The target was a phosphohydrolase from the Terrabacteria group.

Target sequence: MLKKALMIATAAHAGQKDKAGAPYIGHVLRVVDNVRDGDAKIVAALHDVVEDCSEWDFNRLAAEGFNGAVIDAVKAITKLPDDDYHTYLARVKSNDLARVVKLADLTDNMLPDRIPNPGPKDLRRLEKYAHAKVFLEH

Starting minibinder sequence: SRFEKMMRRDLRYLRRLLKEIADDNPDGDDNPEDILRFAEIIMRVLRKGYFEAFLRLLEEEERQ

The predicted pose of the binder on its target:
């Protein structure tokens, strides 16, 4: 299942760039590497597929054969357009797989290579990430 | 360059993941040929993305 998840993510994120202009799949691989459990790695691989890629929804992921725990975690970690950020983080915190993956996601988003030449807006975003990480750790 | 360092890091993570996939699936569909095909696909996406990032950097320098 991990290989299938990574193939889906690679195809879905093909051509997508992060804020630093690097290929988005690189972010995905690093998040997968930073979680240890097999289901957490699958959730990490898929964590932005529904959020970023209109051809994928939760029903399509379920049809690929991912188990219910994985699907529930992907649902929890996917920020919806109308989500209040604190409500979103509380949802993530309530799901152990989503929580572990979101911690790894935040860690990667805070790497200096992800934010070249940071300005004041970037520093505020880093503070937001740091507070989110503390919230999820407790 | 910055992109070369980033690409080298991402390739290291990919190598670890390929080993884990090969080691963790004794009953699976992950024969060596499938793992190699899988690795080629991801590596192609990574290389293309970093090459495009490098070209954008050169274009920005030429506009100065």
């Amino acid at each position: 299942m991990l290989k299938k998840a990574l193939m889906i993510a690679t195809a879905a994120h093909a051509g997508q760039k992060d804020k630093a202009g690097a290929p988005y799949i690189g972010h995905v691989l690093r998040v997968v590497d930073n979680v240890r459990d097999g289901d957490a790695k699958i959730v990490a691989a898929l964590h932005d597929v529904v959020e970023d890629c209109s051809e994928w929804d939760f029903n399509r992921l379920a049809a690929e054969g991912f188990n219910g725990a994985v699907i529930d975690a992907v649902k929890a970690i996917t920020k919806l357009p109308d989500d209040d950020y604190h409500t979103y983080l509380a949802r993530v915190k309530s799901n152990d797989l989503a929580r572990v993956v979101k911690l790894a996601d935040l860690t990667d988003n805070m790497l200096p290579d992800r934010i070249p030449n940071p300005g004041p807006k970037d520093l505020r975003r880093l503070e937001k990430y740091a507070h989110a990480k503390v919230f999820l750790e407790h | 360059s910055r992109f070369e360092k980033m690409m080298r890091r991402d390739l290291r993570y990919l190598r670890r993941l390929l080993k884990e996939i090969a080691d963790d699936n004794p009953d699976g569909d992950d024969n060596p040929e499938d793992i190699l095909r899988f690795a080629e696909i991801i590596m192609r996406v990574l290389r293309k993305g970093y090459f495009e990032a490098f070209l954008r950097l050169l274009e920005e320098e030429e506009r100065q």

All structures and outcomes described here were computed predictions, and none was measured.

Round 1 made F3M/Y13F in the first helix of the starting design, and with both in place, predicted binding was comparable. Binder position 3 only grazed target A20, whether it held phenylalanine or methionine. Binder Y13 had rested against target R30 and D33, and F13 did the same, which suggested that the tyrosine hydroxyl added little. Elsewhere, binder R56 lost a hydrogen bond to the backbone of target G21 but also escaped the like charge of target K17. The starting design remained the template, the best design so far and the basis for the next round.

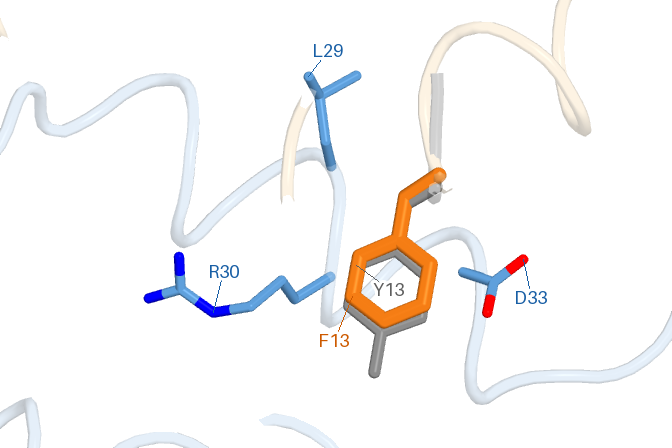
Y13F is shown with target L29, R30 and D33, with the old side chain in gray, the new one in orange and the target's residues in blue. Here and below, any dashes link polar atoms that lie close in one sampled model; the text goes by what most predictions agree on, which may be fewer bonds.

Round 2 tried D34E in the second helix, which, going by the model, likely had little effect on binding. Binder D34 had hardly reached target K3, whereas glutamate, longer by one methylene, formed a salt bridge with it. However, binder I21 lost its contact with target L2, and binder R56 its hydrogen bond to target G21. These losses may have offset the new charge pair. The mutation was not kept.

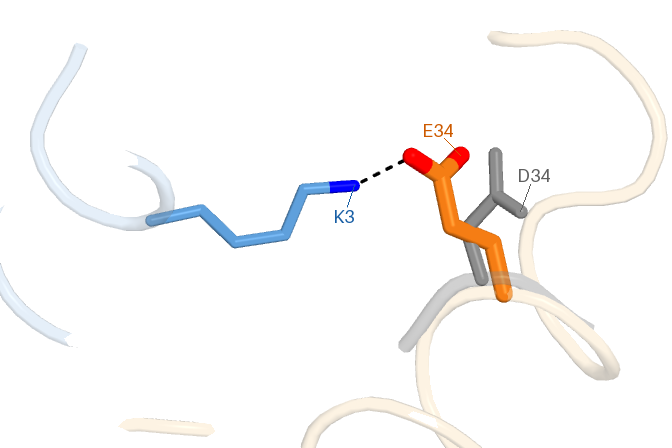
D34E is shown beside target K3.

In round 3, the D10N variant's predicted affinity sank far below the template's. Binder D10, in the first helix, had sat against target G26 and formed a salt bridge with target R30. With asparagine there, the model could not place the binder reliably. Asparagine has nearly the shape of aspartate but lacks its negative charge, so the charge pairing with the target's arginine was probably what mattered. The template kept D10.

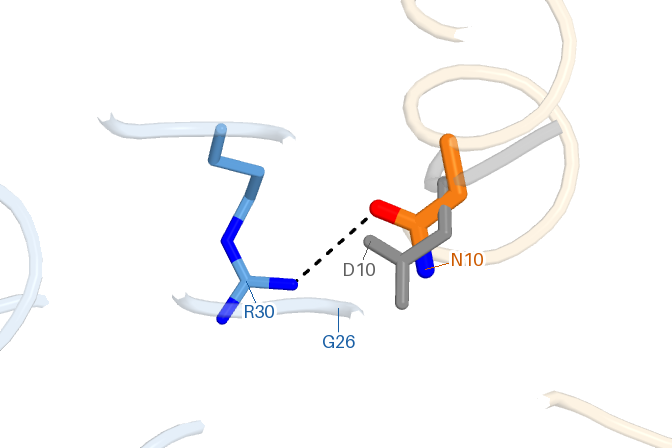
D10N is shown with target G26 and R30.

Round 4 brought Y50N, which for the modelled complex was a strongly affinity-reducing change. Binder Y50, in the second helix, had lain against A22 and P23 in a target loop, and the variant had no dependable binding arrangement. Aromatic rings pack well against proline, and a short, polar amide presumably could not cover the same surface. The tyrosine stayed.

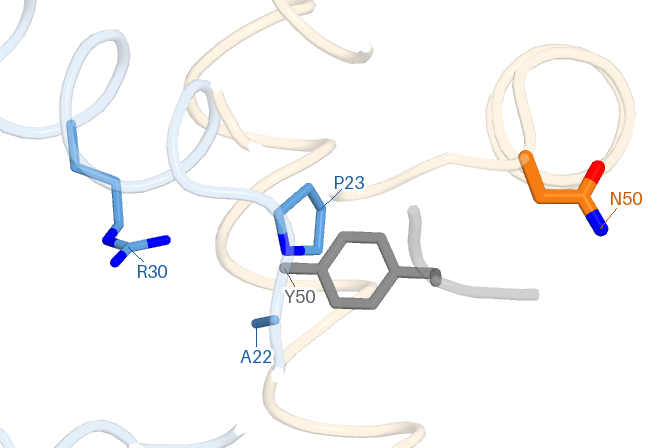
Y50N is laid onto the template's pose, with target A22, P23 and R30.

Once F38L was introduced in round 5, the predicted interaction strengthened. Binder F38, in the second helix, had touched K3, L6 and M7 on a target helix, and leucine kept those partners. The differences lay around it: binder L17 moved from target L29 to L6, binder I42 gained contact with target L29 as binder L46 lost it, and binder R56 lost its hydrogen bond to target G21. The smaller, still hydrophobic side chain may have let the helices settle more comfortably, though the contacts did not single out a cause. The F38L design became the template.

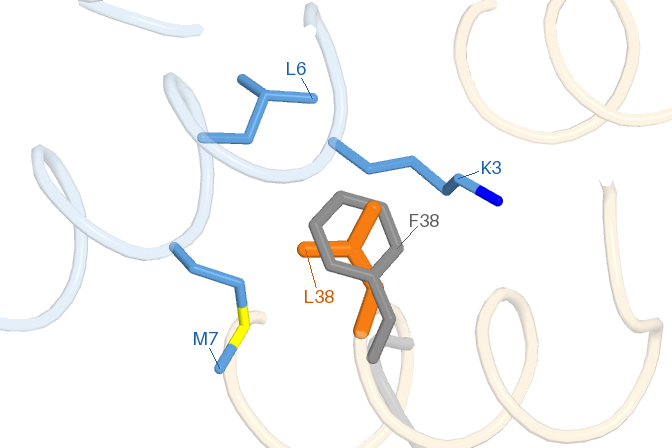
F38L is shown with target K3, L6 and M7.

The thing to know about E52D, in round 6, was that it left the predicted interaction about where it stood. Binder E52, in the second helix, had formed a salt bridge with K17 in a target loop, while the shorter aspartate held no lasting contact with the target. Charge pairs at the edge of an interface compete with water and often contribute little, which may explain why this one was dispensable. The template was unchanged.

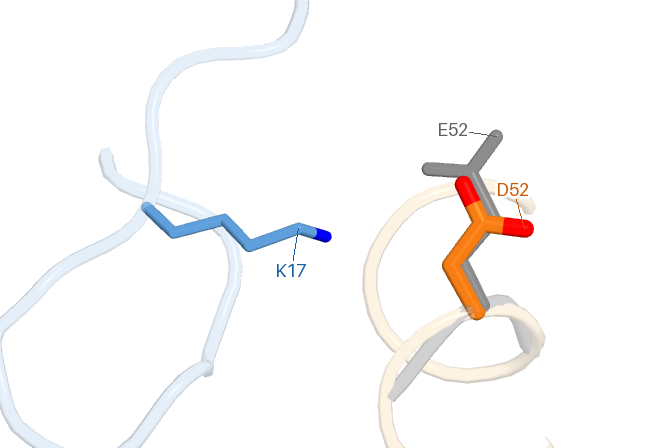
E52D is shown beside target K17.

When L46A was made in round 7, binding was expected to be far poorer. Binder L46, in the second helix, had nestled against target I25, and with alanine the model found no convincing complex. Cutting leucine back to a methyl group probably left a gap beside this hydrophobic target residue, and it may also have loosened the binder's own core. L46 was retained.

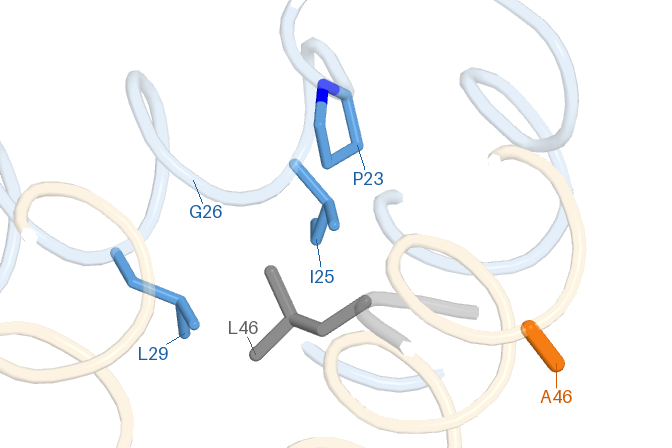
L46A is laid onto the template's pose, with target P23, I25, G26 and L29.

Round 8 combined I21R/I35V, and according to the model the pair likely diminished binding severely. Binder I21, in the first helix, had leaned on target L2 and K3, while binder I35, in the second, had only brushed K3. The variant could not be positioned with confidence. Arginine was the more obvious suspect, since it replaced a hydrophobic contact with a positive charge next to a lysine. Neither mutation was tried alone, however, so the blame could not be assigned. Both were dropped.

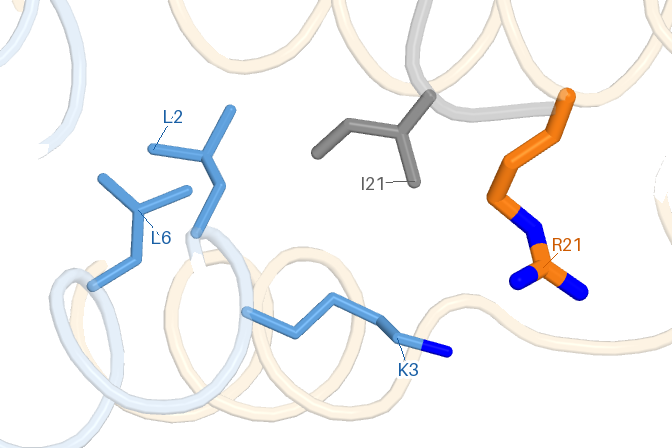
I21R is laid onto the template's pose, with target L2, K3 and L6.

In round 9, the V45Q variant's computed affinity stayed roughly level with the template's. Binder V45, in the second helix, had touched target T10. Glutamine kept that contact, hydrogen-bonded to the T10 backbone and reached target A14, while binder D34 gained a salt bridge with target K3. An amide must give up bonds to water to make one at an interface, which could be why the added contacts brought no clear benefit. V45 stayed in the template.

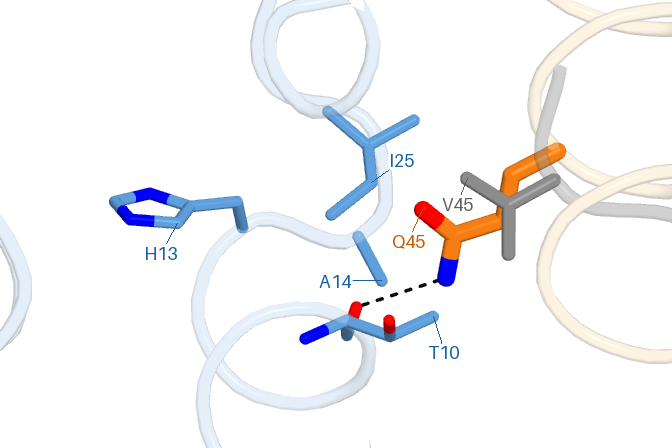
V45Q is shown with target T10, H13, A14 and I25.

For the binder in complex with the target, round 10's I42T was predicted to be an affinity-neutral change. Binder I42, in the second helix, had contacted target T10 and L29. Threonine lost L29 but stayed against T10 and hydrogen-bonded to it. Meanwhile, binder L17 shifted from target L6 to L29, and binder D34 settled against target K3 in a salt bridge. The new polar bonds and the neighbor's shift plausibly made up for the lost hydrophobic contact. The mutation was not carried forward.

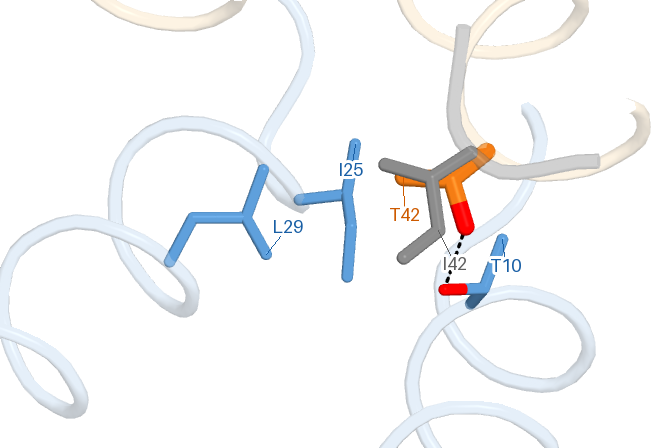
I42T is shown with target T10, I25 and L29.

Once D10Q was introduced in round 11, the modelled interaction weakened sharply. Binder D10 had still been paired with target R30, and the glutamine variant yielded no trustworthy placement. Glutamine offers more reach than the asparagine of round 3 but is equally uncharged, so the result supported the idea that a neutral amide could not replace the carboxylate. The template again kept D10.

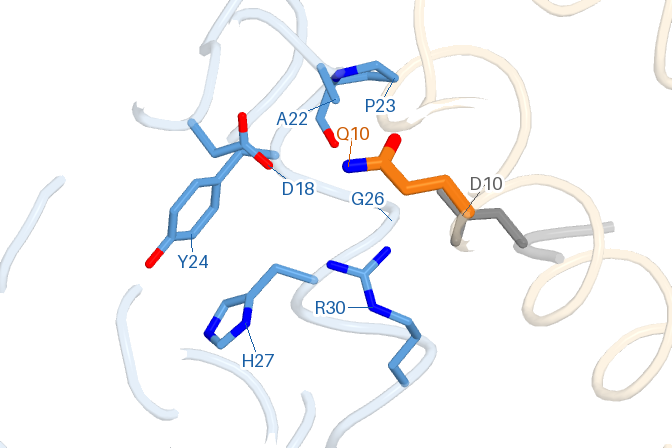
D10Q is laid onto the template's pose, with target residues including G26, H27 and R30.

The point about R16M, in round 12, was that it left predicted binding essentially alone. Binder R16, in the first helix, had formed a salt bridge with target D33, which methionine merely skimmed. As at binder position 52, a salt bridge vanished at no evident cost, a reminder that seeing a charge pair in a structure says little about its worth. With nothing gained, R16 remained.

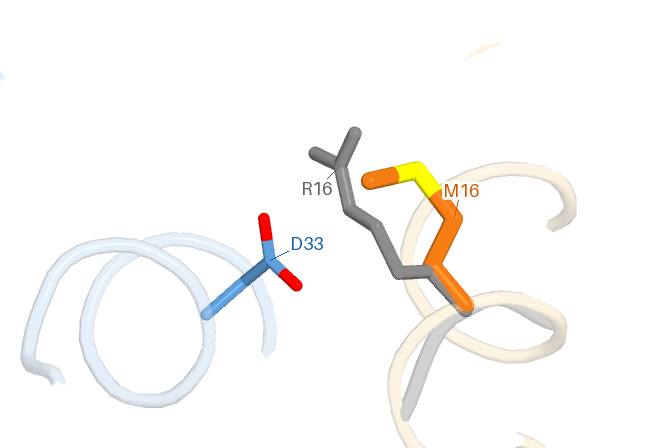
R16M is shown beside target D33.

With L17I/D23R made in round 13, both in the first helix, binding was predicted to be better. Binder L17 had touched target L6 and V32, whereas isoleucine lay against L29, V32 and D33, all on one target helix. Binder E20 also gained packing against target K41. Binder position 23 had no persistent target contact as either aspartate or arginine. Isoleucine branches closer to the backbone and may have fitted this surface better, but the charge reversal could have acted indirectly, so neither mutation could be credited alone. Both entered the template.

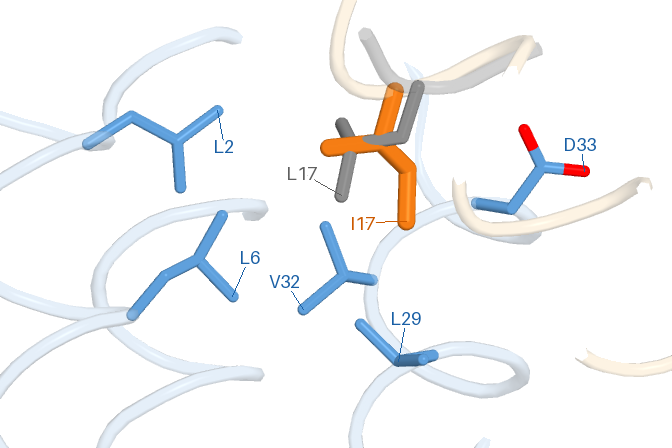
L17I is shown with target L2, L6, L29, V32 and D33.

Round 14 tried D10S, which by the model's account likely diminished binding a great deal. Binder D10 had kept its salt bridge to target R30 in the new template, and with serine no reliable complex emerged. A small hydroxyl had now fared like both amides, making lost charge a simpler explanation than side-chain size. The mutation was discarded.

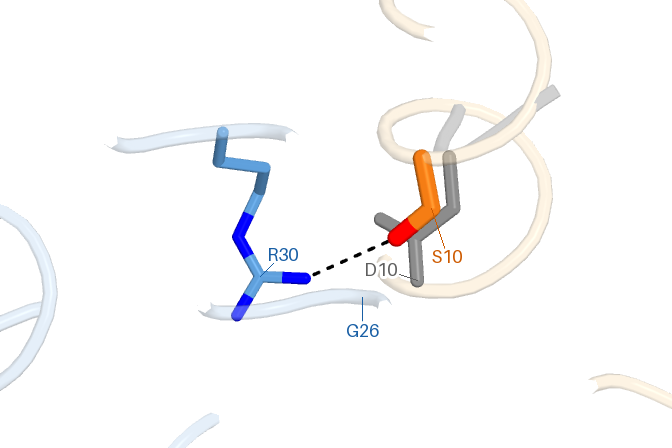
D10S is shown with target G26 and R30.

In round 15, the Y13H variant's predicted affinity rose above the template's. Histidine at binder position 13 preserved the tyrosine's packing against target R30 and D33 and added a hydrogen bond to D33. The phenylalanine of round 1, tried alongside F3M, had offered the same packing without that bond and brought no gain. The likely advantage was therefore a compact ring with a hydrogen-bond donor placed to meet the target's carboxylate. Y13H joined the template.

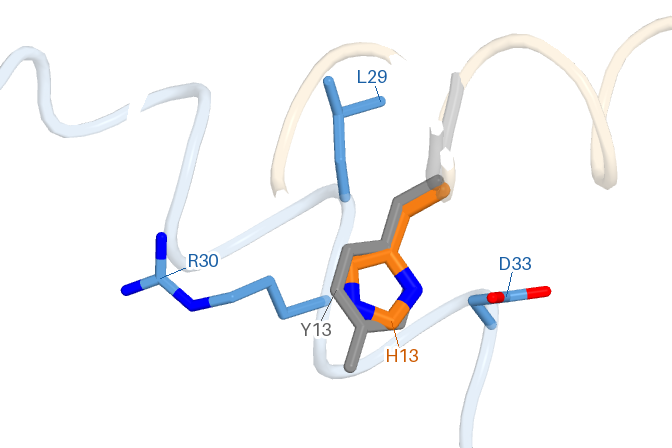
Y13H is shown with target L29, R30 and D33.

Round 16 made D30Y, a heavily affinity-reducing change for the computed complex. Binder D30 sat in the loop between the helices. It had formed a salt bridge with target K3 in the starting design but had no stable target contact in the current template, so the contacts did not explain why the variant could no longer be placed with any certainty. Aspartate often steadies turns by bonding to nearby backbone, and a bulky tyrosine may have disturbed the loop. D30 was kept.

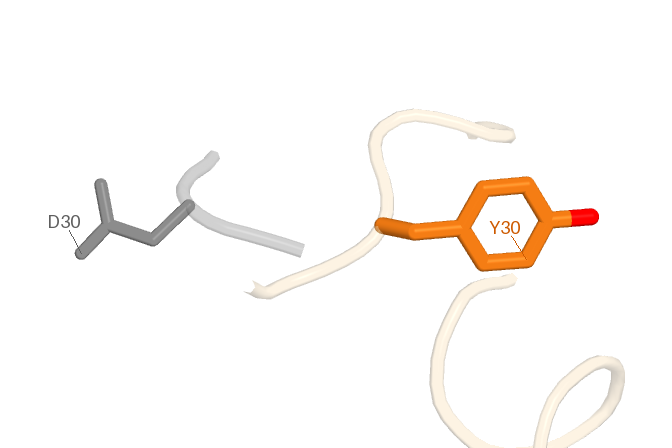
D30Y is laid onto the template's pose, with no target residue near enough to be drawn.

After I42V was introduced in round 17, the predicted interaction persisted much as before. Valine at binder position 42 touched target T10 and L29 just as isoleucine had, and binder V45 gained a contact with target A14. Together with round 10, this suggested that the position tolerated slightly smaller side chains that branch like isoleucine. The template kept I42.

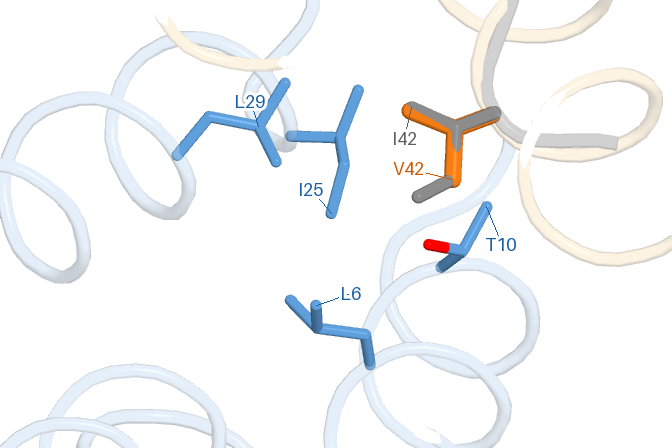
I42V is shown with target L6, T10, I25 and L29.

The best design overall was the template reached in round 15, carrying Y13H/L17I/D23R/F38L. It was predicted to bind far better than the starting design, and its interface was modelled with confidence.

Final sequence: SRFEKMMRRDLRHLRRILKEIARDNPDGDDNPEDILRLAEIIMRVLRKGYFEAFLRLLEEEERQ

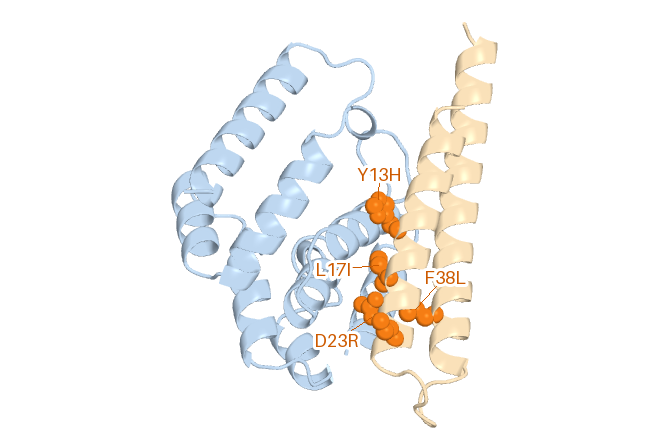
The whole final complex is shown with the target in pale blue, the binder in pale orange and the side chains that differ from the start as orange spheres.

Against this target, the predictions favored two helices presenting a hydrophobic face with a few well-placed polar groups. On the binder's first helix, the clearest preference was for aspartate at position 10, opposite target R30. Histidine was favored at binder position 13, where it could both pack and hydrogen-bond to target D33. Binder L14, I17 and I21 supplied aliphatic contacts across target L29, V32 and L2, although L14 was never varied and I17 was favored only in company with R23.

On the binder's second helix, the predictions preferred leucine to phenylalanine at position 38, against target K3, L6 and M7. They also favored keeping leucine at 46, against target I25 and L29, and tyrosine at 50, over target A22 and P23. Binder positions 42 and 45 accepted the polar replacements tried, and making or breaking a salt bridge at binder position 16, 34 or 52 changed little. The changes to avoid, as far as the predictions showed, were all easy to make in the binder: neutralizing D10, shrinking L46 to alanine, trading the Y50 ring for a small amide, introducing I21R/I35V together, and putting tyrosine in place of the loop's D30.